Side chain substitutions in a minibinder against SecB

A tyrosine, set just after a proline in a helical stretch, was the most distinctive residue of this site on the preprotein translocase subunit SecB from Flavobacteriales. Around it ran a largely hydrophobic surface, with an arginine two residues along. All structures and outcomes here came from computational predictions, and no affinity was measured.

The target sequence, possibly one domain of the protein, was: MENKAAFSLEKYFFSKVDINLENRKSNDLGISFEPSGVFLSDSSSYELKFIFKADTEGGEIPFVAIECVATFKFENVNDIEEIPTYFYRNSIAIIFPYMRAFISTVTLQANIPPVILPTMNLSSLEKPLRENTTQI

The starting 94-residue minibinder was: QKFRMRYNQEVFKEFNKALAKLDKKYKQKLNEALKEFKDDDGEDAEEELEEMLQRAVDKFERKFDRLFAKFLKKQGYEDDDDLEELEELEEEEQ

Predicted structure:
Amino acid sequence: MENKAAFSLEKYFFSKVDINLENRKSNDLGISFEPSGVFLSDSSSYELKFIFKADTEGGEIPFVAIECVATFKFENVNDIEEIPTYFYRNSIAIIFPYMRAFISTVTLQANIPPVILPTMNLSSLEKPLRENTTQI
Amino acid sequence: QKFRMRYNQEVFKEFNKALAKLDKKYKQKLNEALKEFKDDDGEDAEEELEEMLQRAVDKFERKFDRLFAKFLKKQGYEDDDDLEELEELEEEEQ
Repeated sequence: MENKAAFSLEKYFFSKVDINLENRKSNDLGISFEPSGVFLSDSSSYELKFIFKADTEGGEIPFVAIECVATFKFENVNDIEEIPTYFYRNSIAIIFPYMRAFISTVTLQANIPPVILPTMNLSSLEKPLRENTTQI
Repeated sequence: QKFRMRYNQEVFKEFNKALAKLDKKYKQKLNEALKEFKDDDGEDAEEELEEMLQRAVDKFERKFDRLFAKFLKKQGYEDDDDLEELEELEEEEQ
């Protein structure tokens, strides 16, 4: 086998947490996820940015917005075109449990009814992530 | 003055400790899956990676849900009190 495009999760953290209860207008919640990434060719690393937002019917400004930044390291990937397609879907799958747990915990600790997400298959975010990936 | 929130350190101490153990187990499973993928020369390597990752994710989410539900119960979000109160009202109306 030629050298495989292996990857590993190096670290992650939640870089932004914004809870603004003024923006909660109803009990009907809408949620969204916004993935993007940056491939760092000098270090063969990838920074995934994964943003969660919750809003309500009657308000369009999120009452919860949370950003996660995760760093992955590659072996045998030196250019953005060499990133295997399975990385995009698998990186999101790896990070989503952390995001889901953080959302529940941080909203509970804000002393409001917690935002509890179901388990979800986010494989549809593979294409948006790939299309929103740039190289430095 | 800005709004500030404090939380009960003792209540969250036990929860945070359990969460740290869960995180450690999940990371171990992630690393195991990625290492096996790196060493796997088979044509099914990608599918096997995705299956291993999905199992690790499912286990983490299942254990977190149990942990979080237990924590909610300690915080007073128990349904039992609500059910008992409702049952009492129904008996009086019968």

That tyrosine was the target's Tyr98. The binder's first helix ran past it toward the target's N-terminal segment, while the second followed the target's helical surface from Tyr86 to Leu108. Each round was built on the current lead and compared with it.

In round 1, F37K with L72K rendered the binder about equally potent in the prediction, so the starting design stayed. In the binder's first helix, Lys37 still lay against the target's Tyr86 but lost the phenylalanine's packing and backbone hydrogen bond with the target's Lys4. The binder's Lys38 and Asp41 picked up that lysine, which may have compensated. In the second helix, Lys72 touched the target's Leu108 as leucine had.

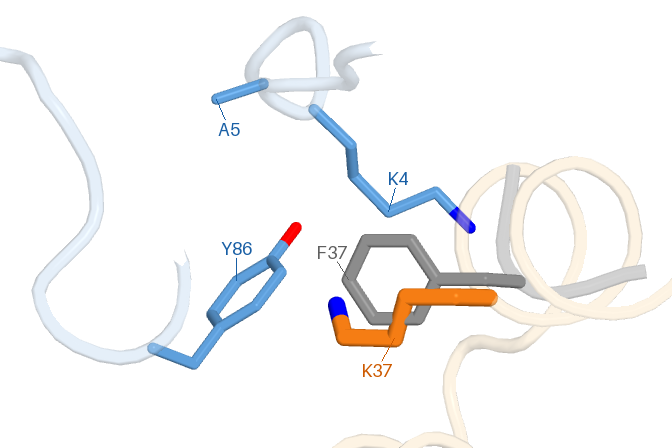
F37K near the target's Lys4 and Tyr86, with the old side chain gray, the new one orange and target residues blue. Only one of the repeated predictions is pictured each time, with dashes for its possible hydrogen bonds; only those that persist from model to model count as bonds in the text.

Scoring F68L with L72F in round 2 suggested far poorer binding, and the pair was dropped. In the second helix, the binder's Phe68 had spanned the target's Ser104, Leu108 and Ile116, whereas leucine reached only Leu108. The binder's Phe72 kept touching Leu108, but its neighbor Phe71 lost that contact. Shorter reach at 68 or extra bulk at 72 could have disturbed the patch.

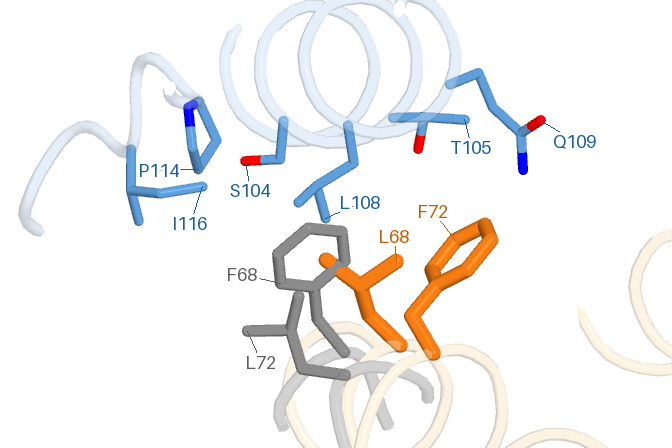
F68L and L72F beside the target's Ser104, Leu108 and Ile116.

With F60I and L72A applied in round 3, predicted binding was greatly reduced, and neither was kept. The binder's Phe60, midway along the second helix, had rested on the target's Pro97, and its Leu72 on the target's Leu108. The variant could not be placed reliably, so lost hydrophobic packing was only a plausible explanation.

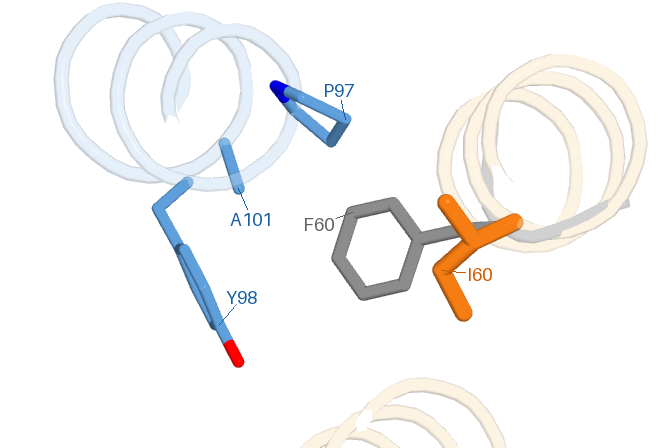
F60I with the target's Pro97, Tyr98 and Ala101.

N16L, in round 4, was likely an improvement, and this design became the current lead. Neither asparagine nor leucine at this first-helix position held a consistent contact with the target, so the interface did not explain the gain. Leucine favors helices more than asparagine does, and it may have steadied the binder's fold.

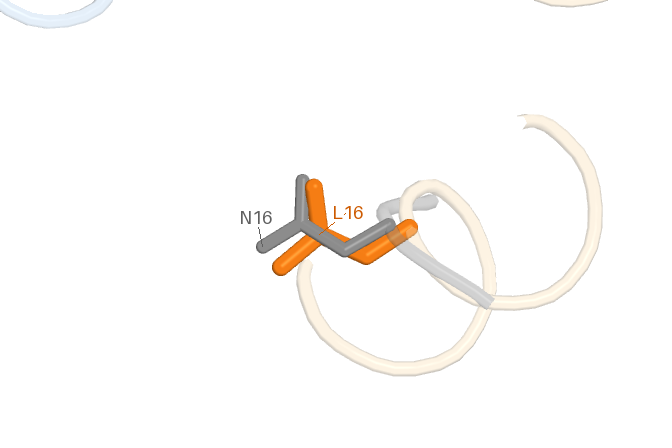
N16L on the binder, with no target residue close enough to draw.

The model suggested that F64Y with E88F, in round 5, left affinity lower than before, and both were discarded. The new hydroxyl at 64 in the second helix came with hydrogen bonds to the target's Ser104, Thr105 and Ala101 backbone. Burying a hydroxyl costs its bonds to water, which these may not have repaid. The binder's third-helix position 88 stayed clear of the target, but could also have contributed.

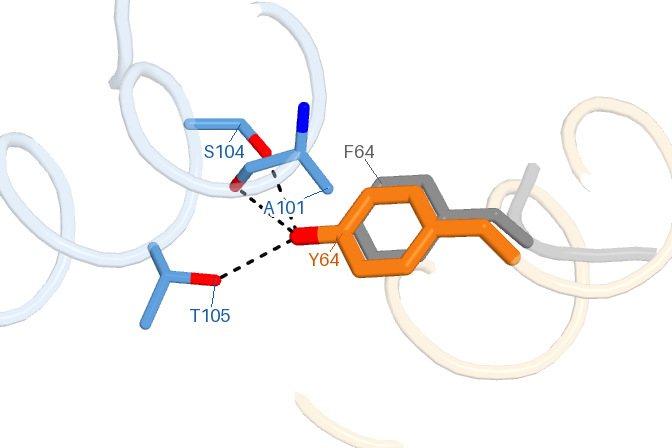
F64Y beside the target's Ala101, Ser104 and Thr105.

In round 6, E61D left the binder about equally potent by prediction and was not adopted. Glu61 in the binder's second helix had packed against the target's Pro97 and Thr119. The shorter aspartate kept Thr119, gave up Pro97 and formed a salt bridge with the target's Arg100, apparently an even exchange.

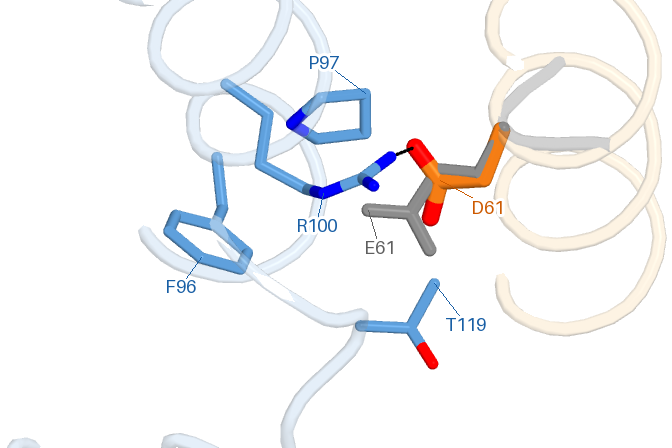
E61D among the target's Pro97, Arg100 and Thr119.

Scoring L34Y with E61K in round 7 suggested much poorer binding, so the current lead stood. The binder's Lys61 brought a positive charge close to the target's Arg100, making repulsion a reasonable suspect. In the first helix, however, Tyr34 also traded leucine's contact with the target's Phe7 for Ser8 and Ile94, and the effects could not be separated.

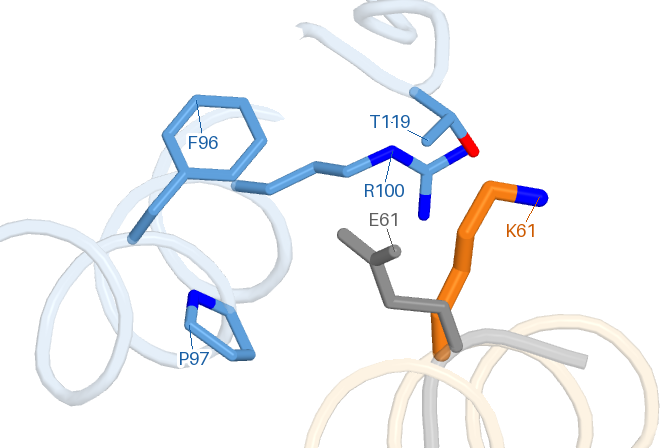
E61K near the target's Pro97, Arg100 and Thr119.

With Y26A applied in round 8, modelled binding fell sharply, and the tyrosine was retained. From the first helix, the binder's Tyr26 had packed against the target's Tyr98 and hydrogen bonded to the backbone of its Ile94. No dependable arrangement emerged for the variant. Alanine has neither ring nor hydroxyl, so this lone substitution probably removed an anchor.

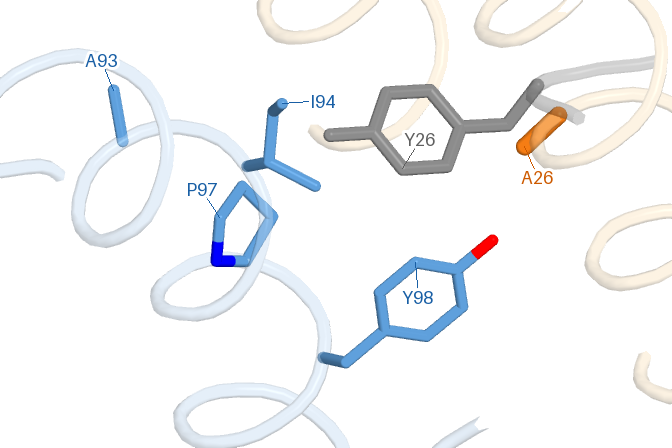
Y26A with the target's Ile94, Pro97 and Tyr98.

F60L with E87K, in round 9, was likely a setback and was left behind. The binder's Leu60 still met the target's Pro97, and position 87 in the third helix had no lasting target contact either way, so the contacts gave no clear cause. A flat aromatic face may suit proline better than a branched chain, consistent with round 3, though both tests included another substitution.

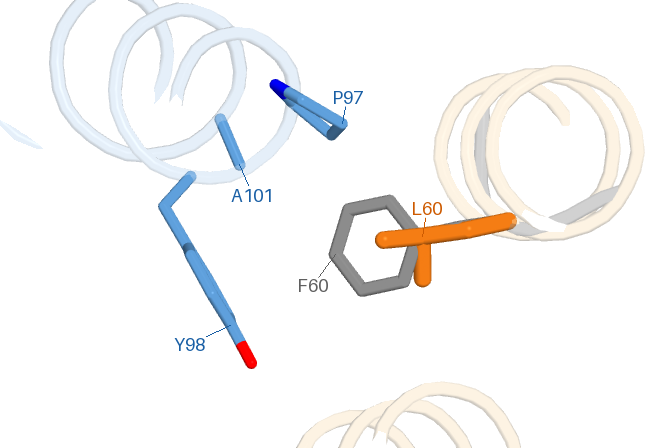
F60L beside the target's Pro97, Tyr98 and Ala101.

The model suggested that L83Q, in round 10, left affinity about where it was, and it was not carried forward. Neither the hydrophobic leucine nor the polar glutamine engaged the target from this third-helix position, which fitted the flat result.

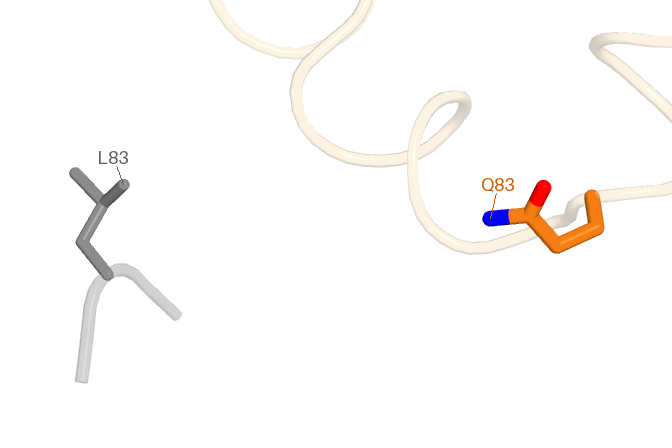
L83Q, with the old binder laid onto the new pose and no target residue near enough to draw.

In round 11, L53S rendered the binder far less potent in the prediction and was rejected. Leu53 in the binder's second helix had packed against the target's Asn90 and Ile94, while serine only grazed Asn90. Farther along, the binder's Phe68 lost the target's Pro114 and Ile116. A small polar side chain here may have loosened the seating of the whole helix.

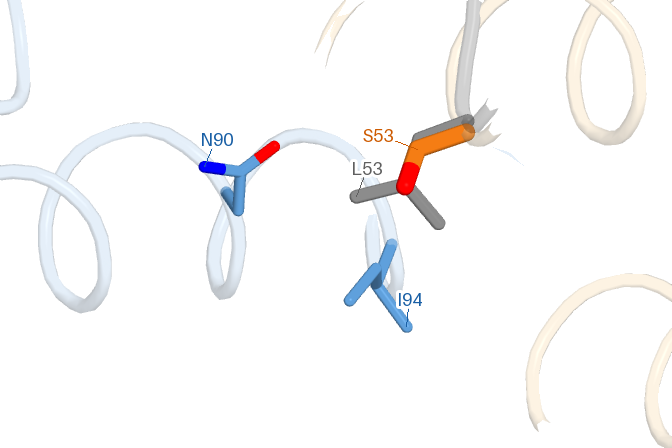
L53S next to the target's Asn90 and Ile94.

Scoring Y26M with E61Y in round 12 suggested poorer binding, and the current lead held. The binder's Met26 still touched the target's Tyr98 but lost the hydrogen bond to the Ile94 backbone. Its Tyr61 spread over the target's Phe96, Pro97, Arg100 and Thr119. The broader packing apparently did not make up for losing the tyrosine at 26, the acid at 61, or both.

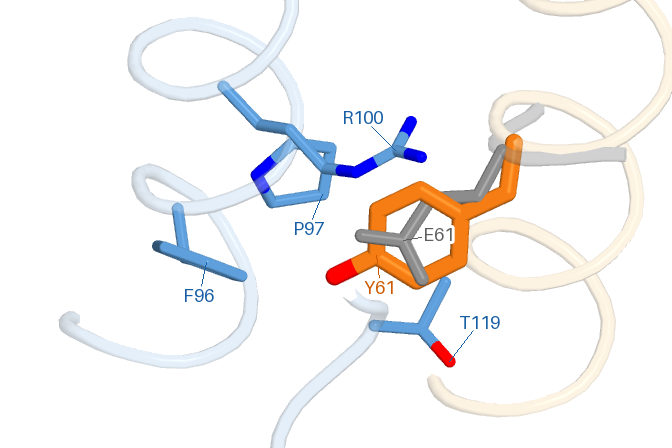
E61Y among the target's Phe96, Pro97, Arg100 and Thr119.

With F15Y and D23E applied in round 13, predicted binding was enhanced, and both first-helix substitutions entered the current lead. The binder's Phe15 had only brushed the target's Thr105, whereas tyrosine packed against it and hydrogen bonded to it. Its Glu23 stayed against the target's Tyr98 without aspartate's hydrogen bond, and its Tyr26 and Phe60 gained the target's Pro97 and Ala101, respectively. Pairing a hydroxyl with threonine was an appealing explanation, but neither substitution was tested alone.

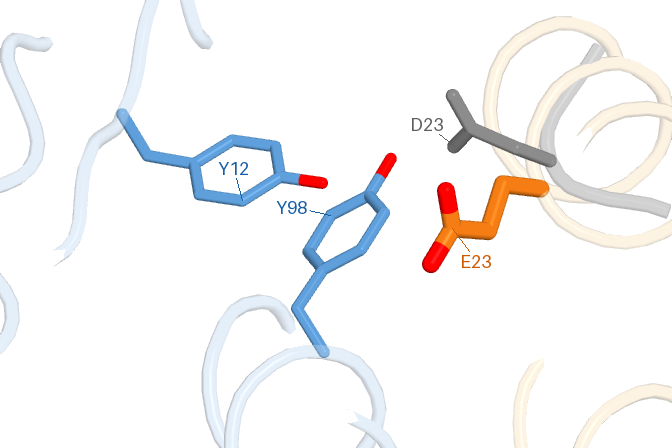
D23E near the target's Tyr12 and Tyr98.

K2A with L53V, in round 14, was likely a wash and was not kept. Position 2, in the binder's opening loop, had no regular target partner. The binder's Val53 only skimmed the target's Asn90, Ala93 and Ile94, yet avoided the large drop seen with serine. Hydrophobic character therefore seemed to matter more here than leucine's full reach.

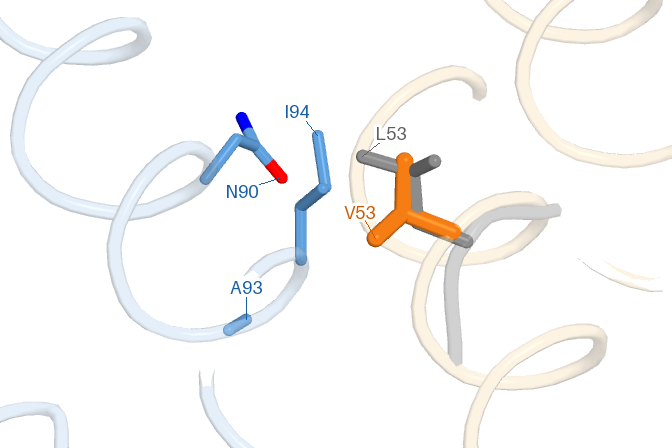
L53V beside the target's Asn90, Ala93 and Ile94.

The model suggested that D65L with F68M, in round 15, left affinity higher than before, and both joined the current lead. In the binder's second helix, Leu65 exchanged aspartate's salt bridge with the target's Arg100 for light contact with Arg100, Ile116 and Leu117, and the binder's Glu61 took over the bridge. Met68 retained only the target's Ile116 from phenylalanine's wider footprint, so reduced contact at 68 could not by itself explain round 2. The rearranged charge pair and a flexible nonpolar surface may have helped together.

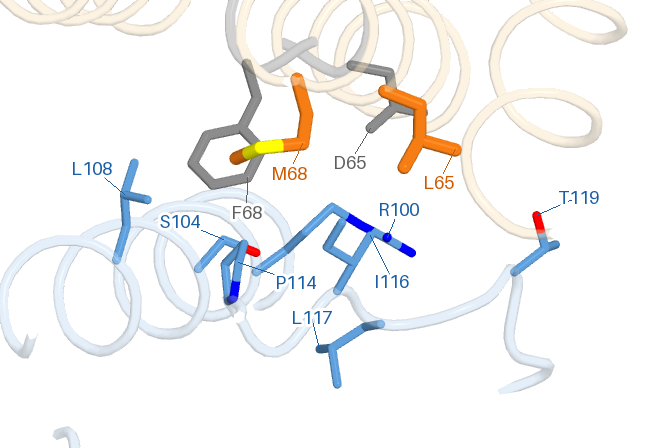
F68M and D65L with the target's Arg100, Leu108, Ile116 and Leu117.

In round 16, E61F with L86F rendered the binder much less potent by prediction, and the pair was dropped. The binder's Phe61 lay against the target's Arg100 but lost glutamate's salt bridge to it and hydrogen bond to the target's Thr119. With the binder's Asp65 already gone, neither position offered the arginine an acid, a plausible cause. The binder's Phe86, in the third helix, made no consistent target contact, though an effect on the fold remained possible.

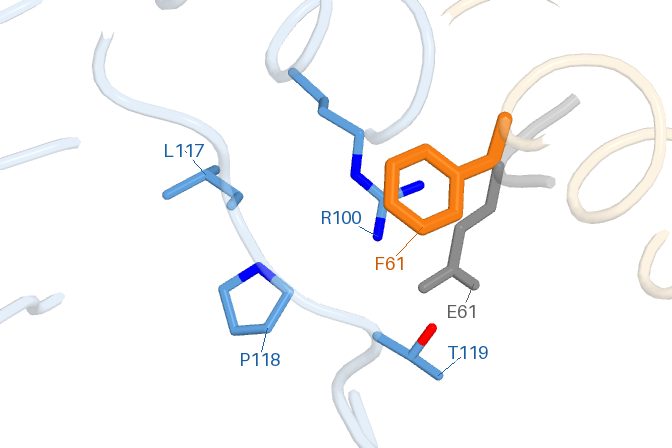
E61F near the target's Arg100, Leu117 and Thr119.

Scoring K27R with K38R in round 17 suggested essentially unchanged binding, and neither first-helix substitution was adopted. The binder's Lys27 had just reached the target's Tyr98, while arginine packed against the target's Leu9 and hydrogen bonded to its backbone, without evident benefit. The binder's Arg38 reproduced lysine's packing on the target's Ala6 and Glu75 and its salt bridge to Glu75.

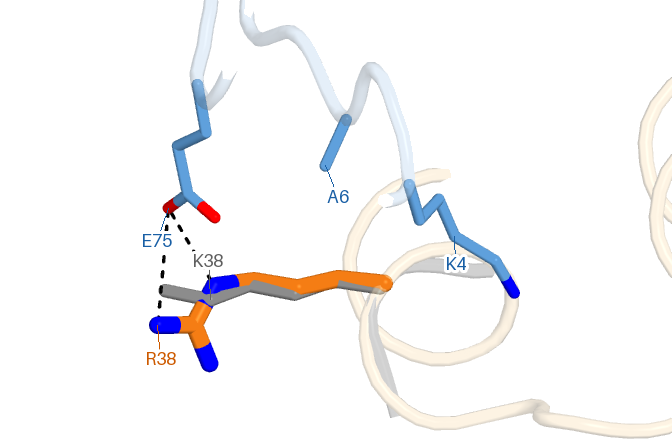
K38R beside the target's Lys4, Ala6 and Glu75.

The best design overall came from round 15. It carried F15Y, N16L, D23E, D65L and F68M, ranked far above the start, and had a confidently predicted interface.

Its sequence was: QKFRMRYNQEVFKEYLKALAKLEKKYKQKLNEALKEFKDDDGEDAEEELEEMLQRAVDKFERKFLRLMAKFLKKQGYEDDDDLEELEELEEEEQ

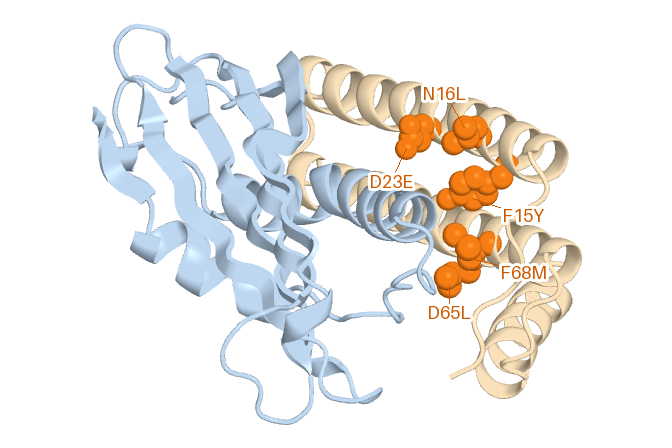
The whole final complex, with the target pale blue, the binder pale orange and side chains that differ from the start as orange spheres.

Taken together, the predictions favored a hydrophobic center over the target's Ile94, Pro97 and Tyr98. On the binder, that meant tyrosine at 26, offering both a ring and a hydrogen bond, and a nonpolar residue at 53, either leucine or valine. Phenylalanine was preferred at 60 and 64, although that evidence came from paired substitutions.

Around this center, the predictions favored an acid at binder position 61 facing the target's Arg100, and accepted lysine or arginine at 38 facing its Glu75. The binder's Tyr15 with Glu23, and Leu65 with Met68, were favored as pairs, while Leu16 helped without any persistent target contact. The clearest things to avoid were alanine at 26 and serine at 53. Designs with a positive or aromatic residue at 61, or a branched aliphatic one at 60, also fared worse, and extra hydrogen bonds or packing did not reliably raise predicted affinity.